# Fitting a minibinder to a halobacterial GNAT acetyltransferase

The surface this binder covers, on a GNAT acetyltransferase from Halobacteria, combines strands bearing nonpolar and aromatic side chains with acidic loops and a few arginines. The 73-residue minibinder meets it mainly through its second helix. All structures and binding effects here are computed predictions, not experimental measurements.

Target sequence: MTLAPRTDSALRKYWSDRLGVDEAAFDRGQATVGVAAEDGIQLFHCGDSLVVGAPESLAESVRQQATAVESLDCTDAESVREWFERFGSVTQVLGPTFYGYADSESFTPVSSNARLLTPVEESAYNRFRMAIPDEEWANGGTPFAPGETIGLFRGDALAAIAGYEVWDDFVAHIAVVTHPDHRGEGNGRAVVSRMTERALAGSLVPQYRTADEWPWSVALAERLGFERFATATLVCFE

Starting binder: MNPNRTIAEEREFLEAREAMFKRKLRTVNRELKEALGSGASNNVLYNGYDRRAQLQHELGRTQRALRELAEES

Predicted complex (target, then binder):
């Protein structure tokens, strides 16, 4: 599956600028290394192409090793960490991460009672927060922001929430978390659907990111019409 | 540049945005330092490093826009 040509073109422009490469890098079928502002090394796998964003201090060294980088198995985080230690002390390897995007042509909304929270729902939000383990909250939690946060209720209790953060006046980066007692009931899909509607109405490009090894989360995004633009890994240094 | 702003107004907008990203980046860096020192979970570290990368990108983009604006004045 491919994104609509207009959306795909905008994403290529956005990511090529961010990763410090030309747009053709995404079709080159080999590694291209650019200079990016982030101080980690970003590995963007798009189709048969690898696009690498590296900090200015490391970019040439990484470029000299481009063939070796192409050969790395990014699903093996320990192997990736060990290999990248040649450039510095690695603190984390993040990914592989699904980078999914939707537009008005691909989006397949679901009907639901998901709605904006108002100030009177603060206590329900706080109870929801207490029910979510910290590690799950780190993955998808969003602050209580009346008029911006979407929630879905089952009775008096929140079953799921979603929000988005705007990146670069372009991307609506979506966050979602589902109450443990209400998983498998479509609640996450419902709040993401409503949040995606709002992002598109605001002329933003909705983004959904998740661990590529979580097929249920990738399936949620794909059912709503998010299409994989890339699978990415971030290598972080001290 | 927003066509509805003067150069001076655009500079003020970009400077405020730069200050905002610098503040957020300081907060994330402090939180990461504390998390590393306390042995925080991989998910907490993941979120922190991911957030730092995004903020570094946004700050860099803002600073580039400020430099370009200064070259035009």
């Amino acid at each position: 599956m491919t994104l609509a040509p207009r959306t795909d073109s905008a994403l290529r422009k956005y990511w090529s600028d961010r990763l410090g490469v030309d747009e053709a890098a995404f079709d080159r079928g080999q590694a291209t290394v650019g200079v990016a502002a982030e101080d980690g090394i970003q590995l963007f796998h798009c189709g048969d192409s690898l696009v690498v964003g590296a900090p200015e201090s490391l970019a040439e060294s990484v470029r000299q090793q481009a063939t070796a980088v192409e050969s790395l198995d990014c699903t093996d985080a320990e192997s990736v960490r060990e290999w990248f230690e040649r450039f510095g002390s690695v603190t984390q390897v993040l990914g592989p991460t699904f980078y999914g995007y939707a537009d008005s042509e691909s989006f397949t909304p679901v009907s639901s009672n998901a709605r904006l929270l108002t100030p009177v729902e603060e206590s329900a939000y706080n109870r929801f927060r207490m029910a979510i383990p910290d590690e799950e909250w780190a993955n998808g939690g969003t602050p209580f922001a009346p008029g911006e946060t979407i929630g879905l209720f089952r009775g008096d209790a929140l079953a799921a929430i979603a929000g988005y953060e705007v990146w670069d006046d372009f991307v609506a980066h979506i966050a979602v978390v589902t109450h443990p007692d209400h998983r498998g009931e479509g609640n996450g899909r419902a709040v993401v659907s409503r949040m995606t509607e709002r992002a598109l109405a605001g002329s933003l490009v909705p983004q959904y990111r998740t661990a590529d090894e979580w097929p249920w989360s990738v399936a949620l995004a794909e059912r709503l019409g998010f299409e994989r633009f890339a699978t990415a890994t971030l290598v972080c240094f001290e | 540049m927003n066509p509805n702003r003067t150069i001076a107004e655009e500079r003020e907008f970009l400077e405020a945005r730069e200050a905002m990203f610098k503040r957020k980046l300081r907060t994330v860096n402090r939180e990461l330092k504390e998390a590393l020192g306390s042995g925080a979970s991989n998910n907490v570290l993941y979120n922190g490093y991911d957030r730092r990368a995004q903020l570094q990108h946004e700050l860099g983009r803002t600073q580039r826009a400020l430099r370009e604006l200064a070259e035009e004045s």

Each design makes substitutions in the reference, the best binder so far, and is compared with it.

## 1. R61K and R51I

Problem: Binder Arg51 and Arg61 form salt bridges with target Glu165 and Asp168, respectively. Is the R51I/R61K variant a poorer binder than the reference?

Solution: No, it is predicted to be equivalent, so the reference stays. In a shifted pose, Ile51 meets target His173, while Lys61 keeps its bridge, suggesting that lysine can supply the charge.

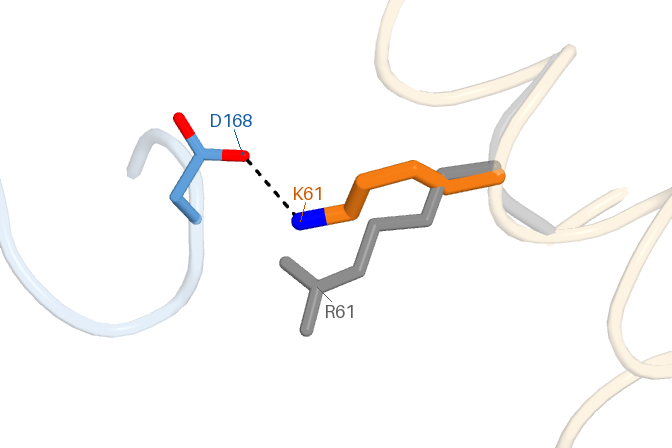
R61K beside target Asp168, with the old side chain gray, the new one orange and the target blue. The close-ups each come from a single predicted structure, whose polar contacts are dashed; some don't hold up in repeat predictions, and the text doesn't count them.

## 2. R17L and R51L

Problem: Binder Arg17, on the first helix, pairs with target Asp169, and Arg51 with target Glu165. Should we expect R17L with R51L to keep, gain or lose binding?

Solution: It is predicted to keep it. Leu17 makes no lasting contact and Leu51 only grazes target Trp167, so both bridges appear dispensable.

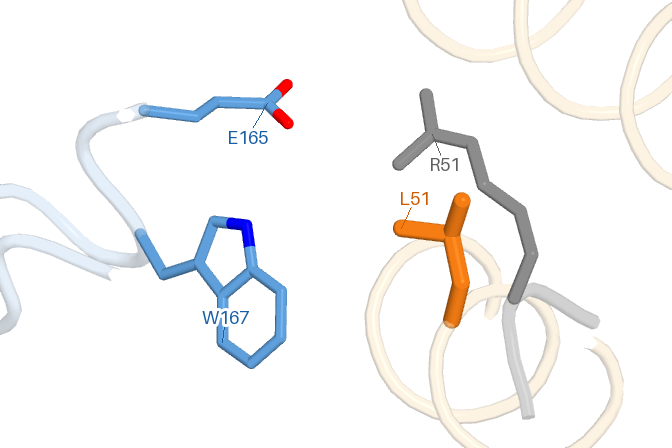
R51L with target Glu165 and Trp167.

## 3. L45S and H57Q

Problem: Binder Leu45 rests against target Gln92, and His57 against target Arg18, Glu38 and Asp168. Suppose someone swaps in L45S and H57Q. Is that an upgrade?

Solution: No, a large predicted downgrade. No reliable pose emerges; lost packing at either position could be responsible.

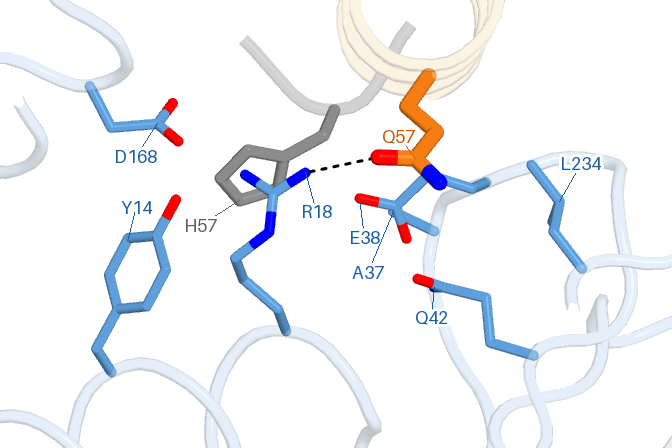
H57Q among target Arg18, Glu38 and Asp168.

## 4. H57R and E58R

Problem: Binder His57 and Glu58 both hydrogen-bond to target Asp168, Glu58 through that residue's backbone despite their like charges. Tell me if H57R with E58R compromises binding.

Solution: No, modelled binding is intact. Arg57 pairs with target Glu38 and Asp168, and Arg58 with target Asp169. Repulsion from target Arg18, and hydrogen bonds lost as the pose shifts, may cancel these gains.

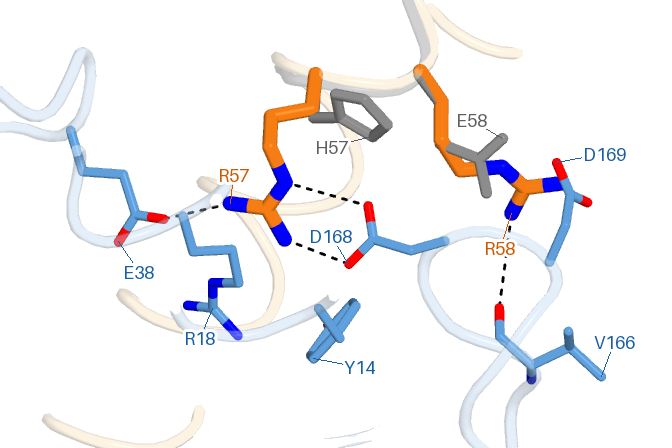
H57R and E58R with target Arg18, Glu38, Asp168 and Asp169.

## 5. R17K and L45A

Problem: Binder Arg17 bridges to target Asp169, and Leu45 leans on target Gln92. Assess whether R17K with L45A gains or loses affinity.

Solution: It is predicted to lose affinity. Both contacts fade, and binder Arg52 loses its bridge to target Asp39. Since design 2 tolerates losing Arg17, the small alanine is the likelier cause.

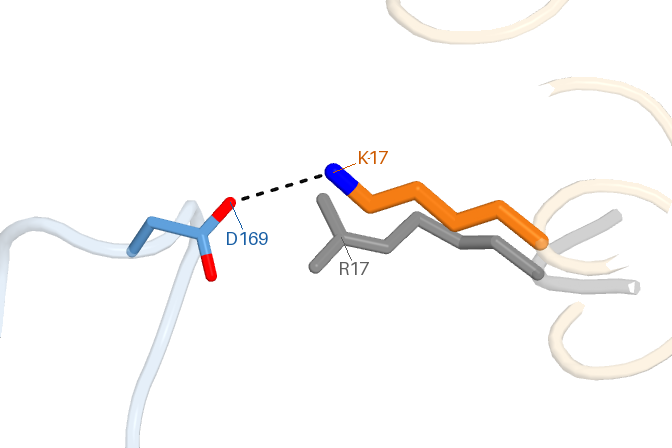
R17K beside target Asp169.

## 6. L45Y and E58S

Problem: Binder Leu45 touches target Gln92, and Glu58 the backbone of target Asp168. Is the L45Y/E58S variant a poorer binder?

Solution: No, it is computed to be equivalent. Tyr45 still covers Gln92 and Ser58 hydrogen-bonds to Asp168, so each plausibly fills the old role.

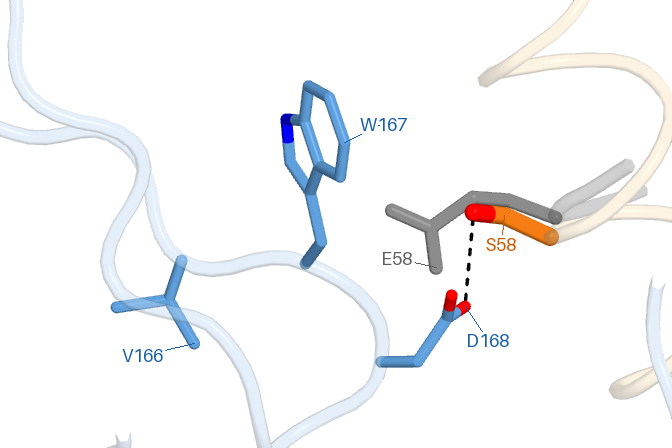
E58S near target Val166, Trp167 and Asp168.

## 7. R52F, Q54R and R61F

Problem: Binder Arg52 and Arg61 pair with target Asp39 and Asp168, while Gln54 hydrogen-bonds to target Arg18. Would R52F, Q54R and R61F together keep, gain or lose binding?

Solution: A heavy loss is predicted, with no dependable pose. Removing two salt bridges and placing a positive charge near Arg18 could each hurt.

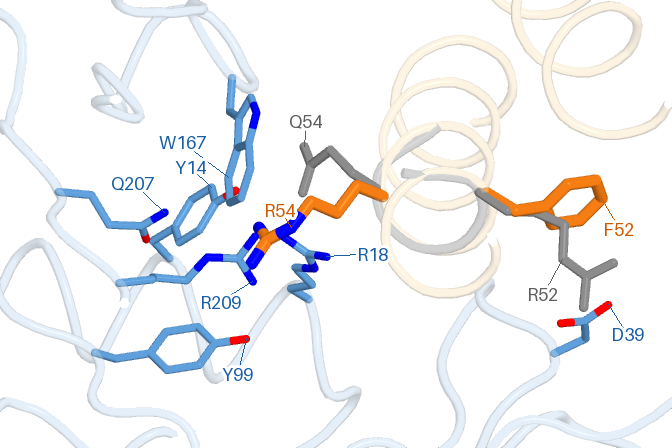
Q54R and R52F overlaid on the reference pose, near target Arg18, Asp39 and Trp167.

## 8. L45F and Q56Y

Problem: Binder Leu45 contacts target Gln92, and Gln56 hydrogen-bonds to the side chain and backbone of target Asp39. Suppose we introduce L45F and Q56Y. Is that an upgrade?

Solution: No, a predicted downgrade. The pose shifts and Phe45 adds contact with target Leu94, but Tyr56 only brushes target Ala37 and Asp39. Losing glutamine's hydrogen bonds may be the cost.

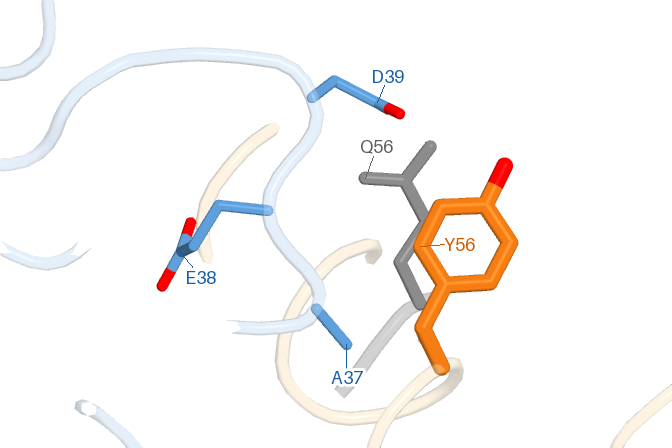
Q56Y beside target Ala37, Glu38 and Asp39.

## 9. L45F and A53E

Problem: Binder Leu45 lies on target Gln92, while Ala53 scarcely reaches target Arg18, Glu38 and Leu234. Tell me if L45F with A53E compromises binding.

Solution: No, predicted binding is intact. Glu53 bridges to target Arg18 and Arg209, perhaps offset by repulsion from Glu38. Phe45 packs as in design 8, pointing toward Q56Y as the liability there.

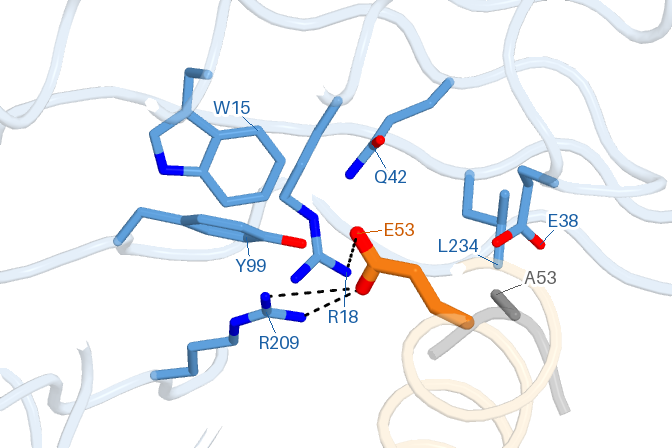
A53E among target Arg18, Glu38 and Arg209.

## 10. E58K and R61A

Problem: Binder Glu58 and Arg61 both engage target Asp168. Assess whether E58K with R61A gains or loses affinity.

Solution: It is expected to lose affinity. In a shifted pose, Lys58 bridges to Asp168, but Ala61 loses touch. Position 58 tolerates arginine and serine, so the missing long, positive side chain at 61 probably matters more.

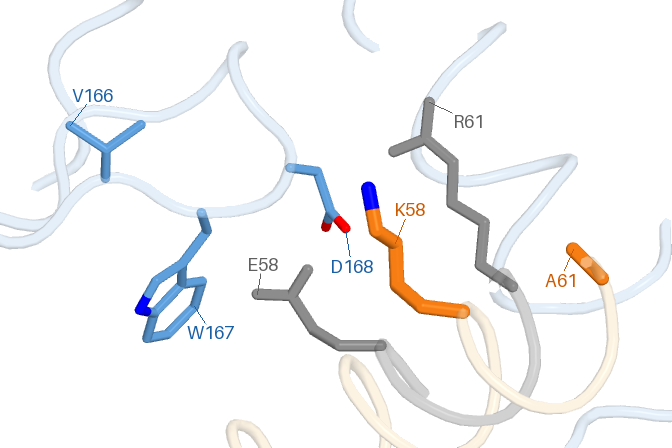
E58K and R61A near target Trp167 and Asp168.

## 11. R17H and G60A

Problem: Binder Arg17 pairs with target Asp169, and Gly60 skims target Ala37. Is the R17H/G60A variant a poorer binder?

Solution: No, it is modelled as equivalent. His17 holds no stable contact and Ala60 still only skims Ala37, suggesting that neither position contributes much.

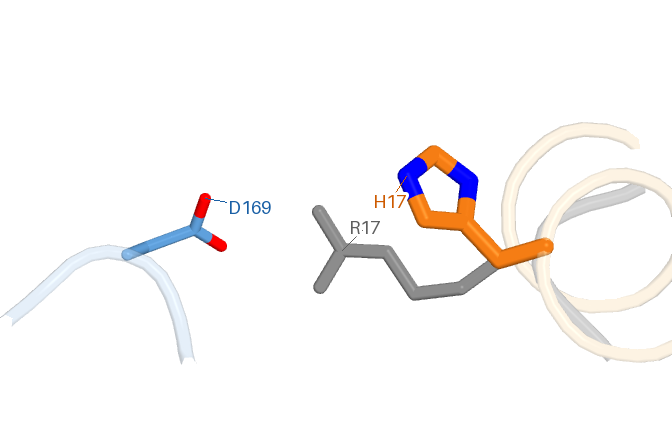
R17H with target Asp169.

## 12. V44F and R64Y

Problem: Binder Val44 grazes target Ala138, and Arg64 bridges to target Asp17. I would like to know whether V44F with R64Y keeps, gains or loses binding.

Solution: It is expected to keep it. The pose shifts, Phe44 settles against Ala138 and Tyr64 disengages, possibly an even trade.

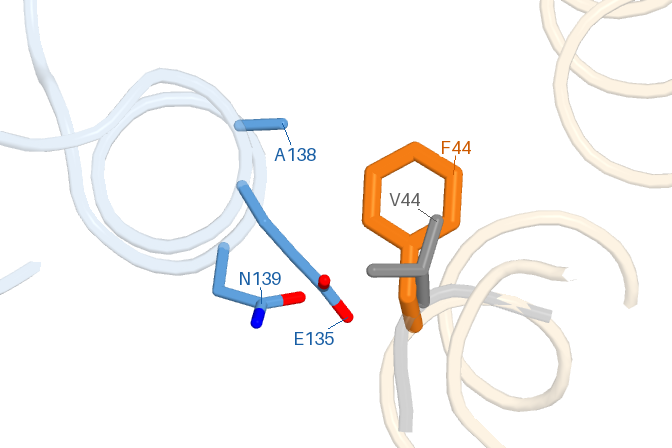
V44F near target Glu135, Ala138 and Asn139.

## 13. R17I, D50Q and R51L

Problem: The reference is still the starting binder, whose Arg17, Asp50 and Arg51 pair with target Asp169, Arg209 and Glu165, respectively. Suppose someone swaps in R17I, D50Q and R51L. Is that an upgrade?

Solution: Yes, a predicted upgrade, and all three substitutions enter the new reference. Gln50 hydrogen-bonds to target Gln42 and lies against Arg209, while Ile17 and Leu51 make little or no contact. The pose shifts, and binder Asn42 engages target Val93 and Leu94. Design 2 is similar at 17 and 51 yet neutral, which hints at a role for Gln50 without isolating it.

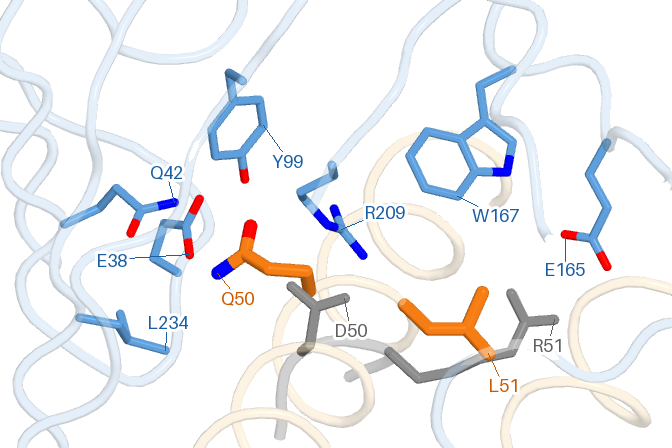
D50Q and R51L with target Gln42, Glu165, Trp167 and Arg209.

## 14. Q50D and L51Y

Problem: Binder Gln50 now touches target Gln42 and Arg209, while Leu51 hardly reaches target Glu165 and Trp167. Tell me if Q50D with L51Y compromises binding.

Solution: It doesn't; it strengthens predicted binding, and this design becomes the reference. The restored Asp50 bridges target Arg18 and Arg209 and hydrogen-bonds to target Tyr99. Tyr51 lies against Trp167 and hydrogen-bonds to Glu165, which also pairs with binder Lys24. An acid between two arginines and a polar aromatic ring beside tryptophan both plausibly help.

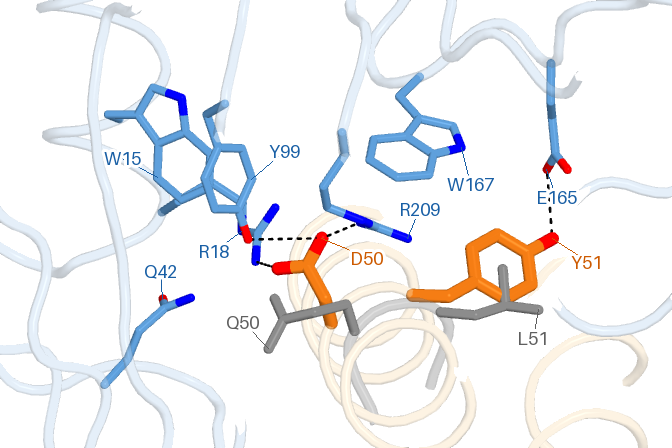
Q50D and L51Y with target Arg18, Tyr99, Glu165, Trp167 and Arg209.

## 15. N42S, Y49L and Q54V

Problem: Binder Asn42 hydrogen-bonds to the target backbone at Val93 and Gly95, Tyr49 covers target Leu94, Leu234 and Cys236, and Gln54 hydrogen-bonds to target Tyr14, Arg18 and Asp168. Assess whether N42S, Y49L and Q54V together gain or lose affinity.

Solution: They are predicted to lose a great deal. Of those partners, Ser42 keeps only Gly95 and Leu49 only Leu234, while Val54 merely rests on target Trp167. The smaller side chains seem to sacrifice both packing and hydrogen bonds, though their shares cannot be separated.

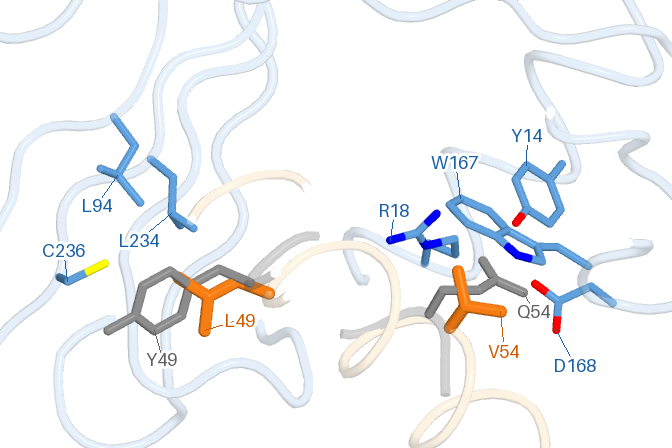
Q54V and Y49L with target Arg18, Leu94, Trp167 and Leu234.

## 16. L45E, D50N and Q54D

Problem: Binder Leu45 now sits on target Leu94, while binder Asp50 and Gln54 both engage target Arg18. Is the L45E/D50N/Q54D variant a poorer binder?

Solution: Yes, far poorer in the prediction, so the reference stands. Without a trustworthy pose, we can only suspect the charge beside Leu94, the lost salt bridges at 50 or the new acid near target Asp168.

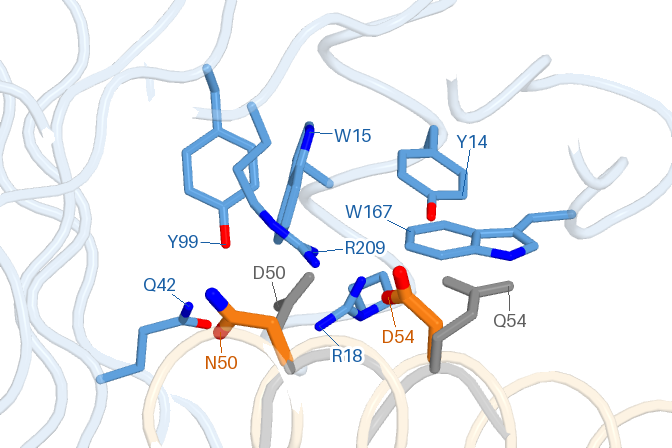
Q54D and D50N overlaid on the reference pose, near target Arg18, Tyr99 and Arg209.

## What this target wants

Design 14 is the best overall, with far better predicted binding than the start. Its net substitutions are R17I and R51Y.

Final binder: MNPNRTIAEEREFLEAIEAMFKRKLRTVNRELKEALGSGASNNVLYNGYDYRAQLQHELGRTQRALRELAEES

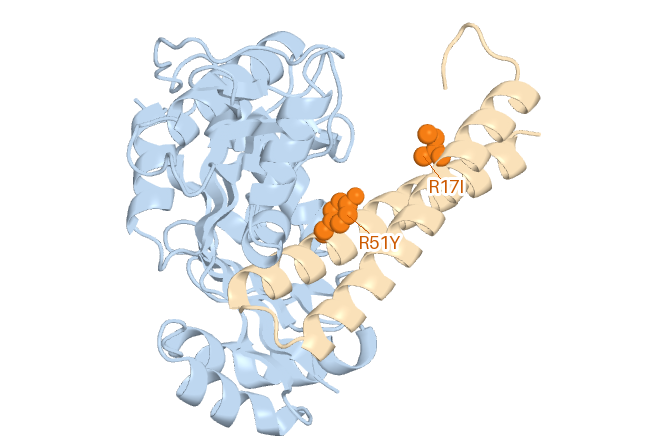
The final complex, with the target pale blue, the binder pale orange and the changed side chains as orange spheres.

The predictions favor an interface carried by the binder's second helix. At its centre, they favor aspartate at 50 between target Arg18 and Arg209, together with tyrosine at 51 against target Glu165 and Trp167. Binder Tyr46, never varied, and Tyr49 cover the target's strands, beside a bulky residue at 45. Amide side chains appear to suit binder positions 42, 54 and 56, and positive ones suit 52 and 61, facing target Asp39 and Asp168.

Binder positions 17 and 58 look permissive, and extra salt bridges alone do not ensure a predicted gain. The predictions disfavor combinations that shrink 45 or 49, replace Gln54 or Gln56, or remove the charge at 61, although none of these changes is tested alone.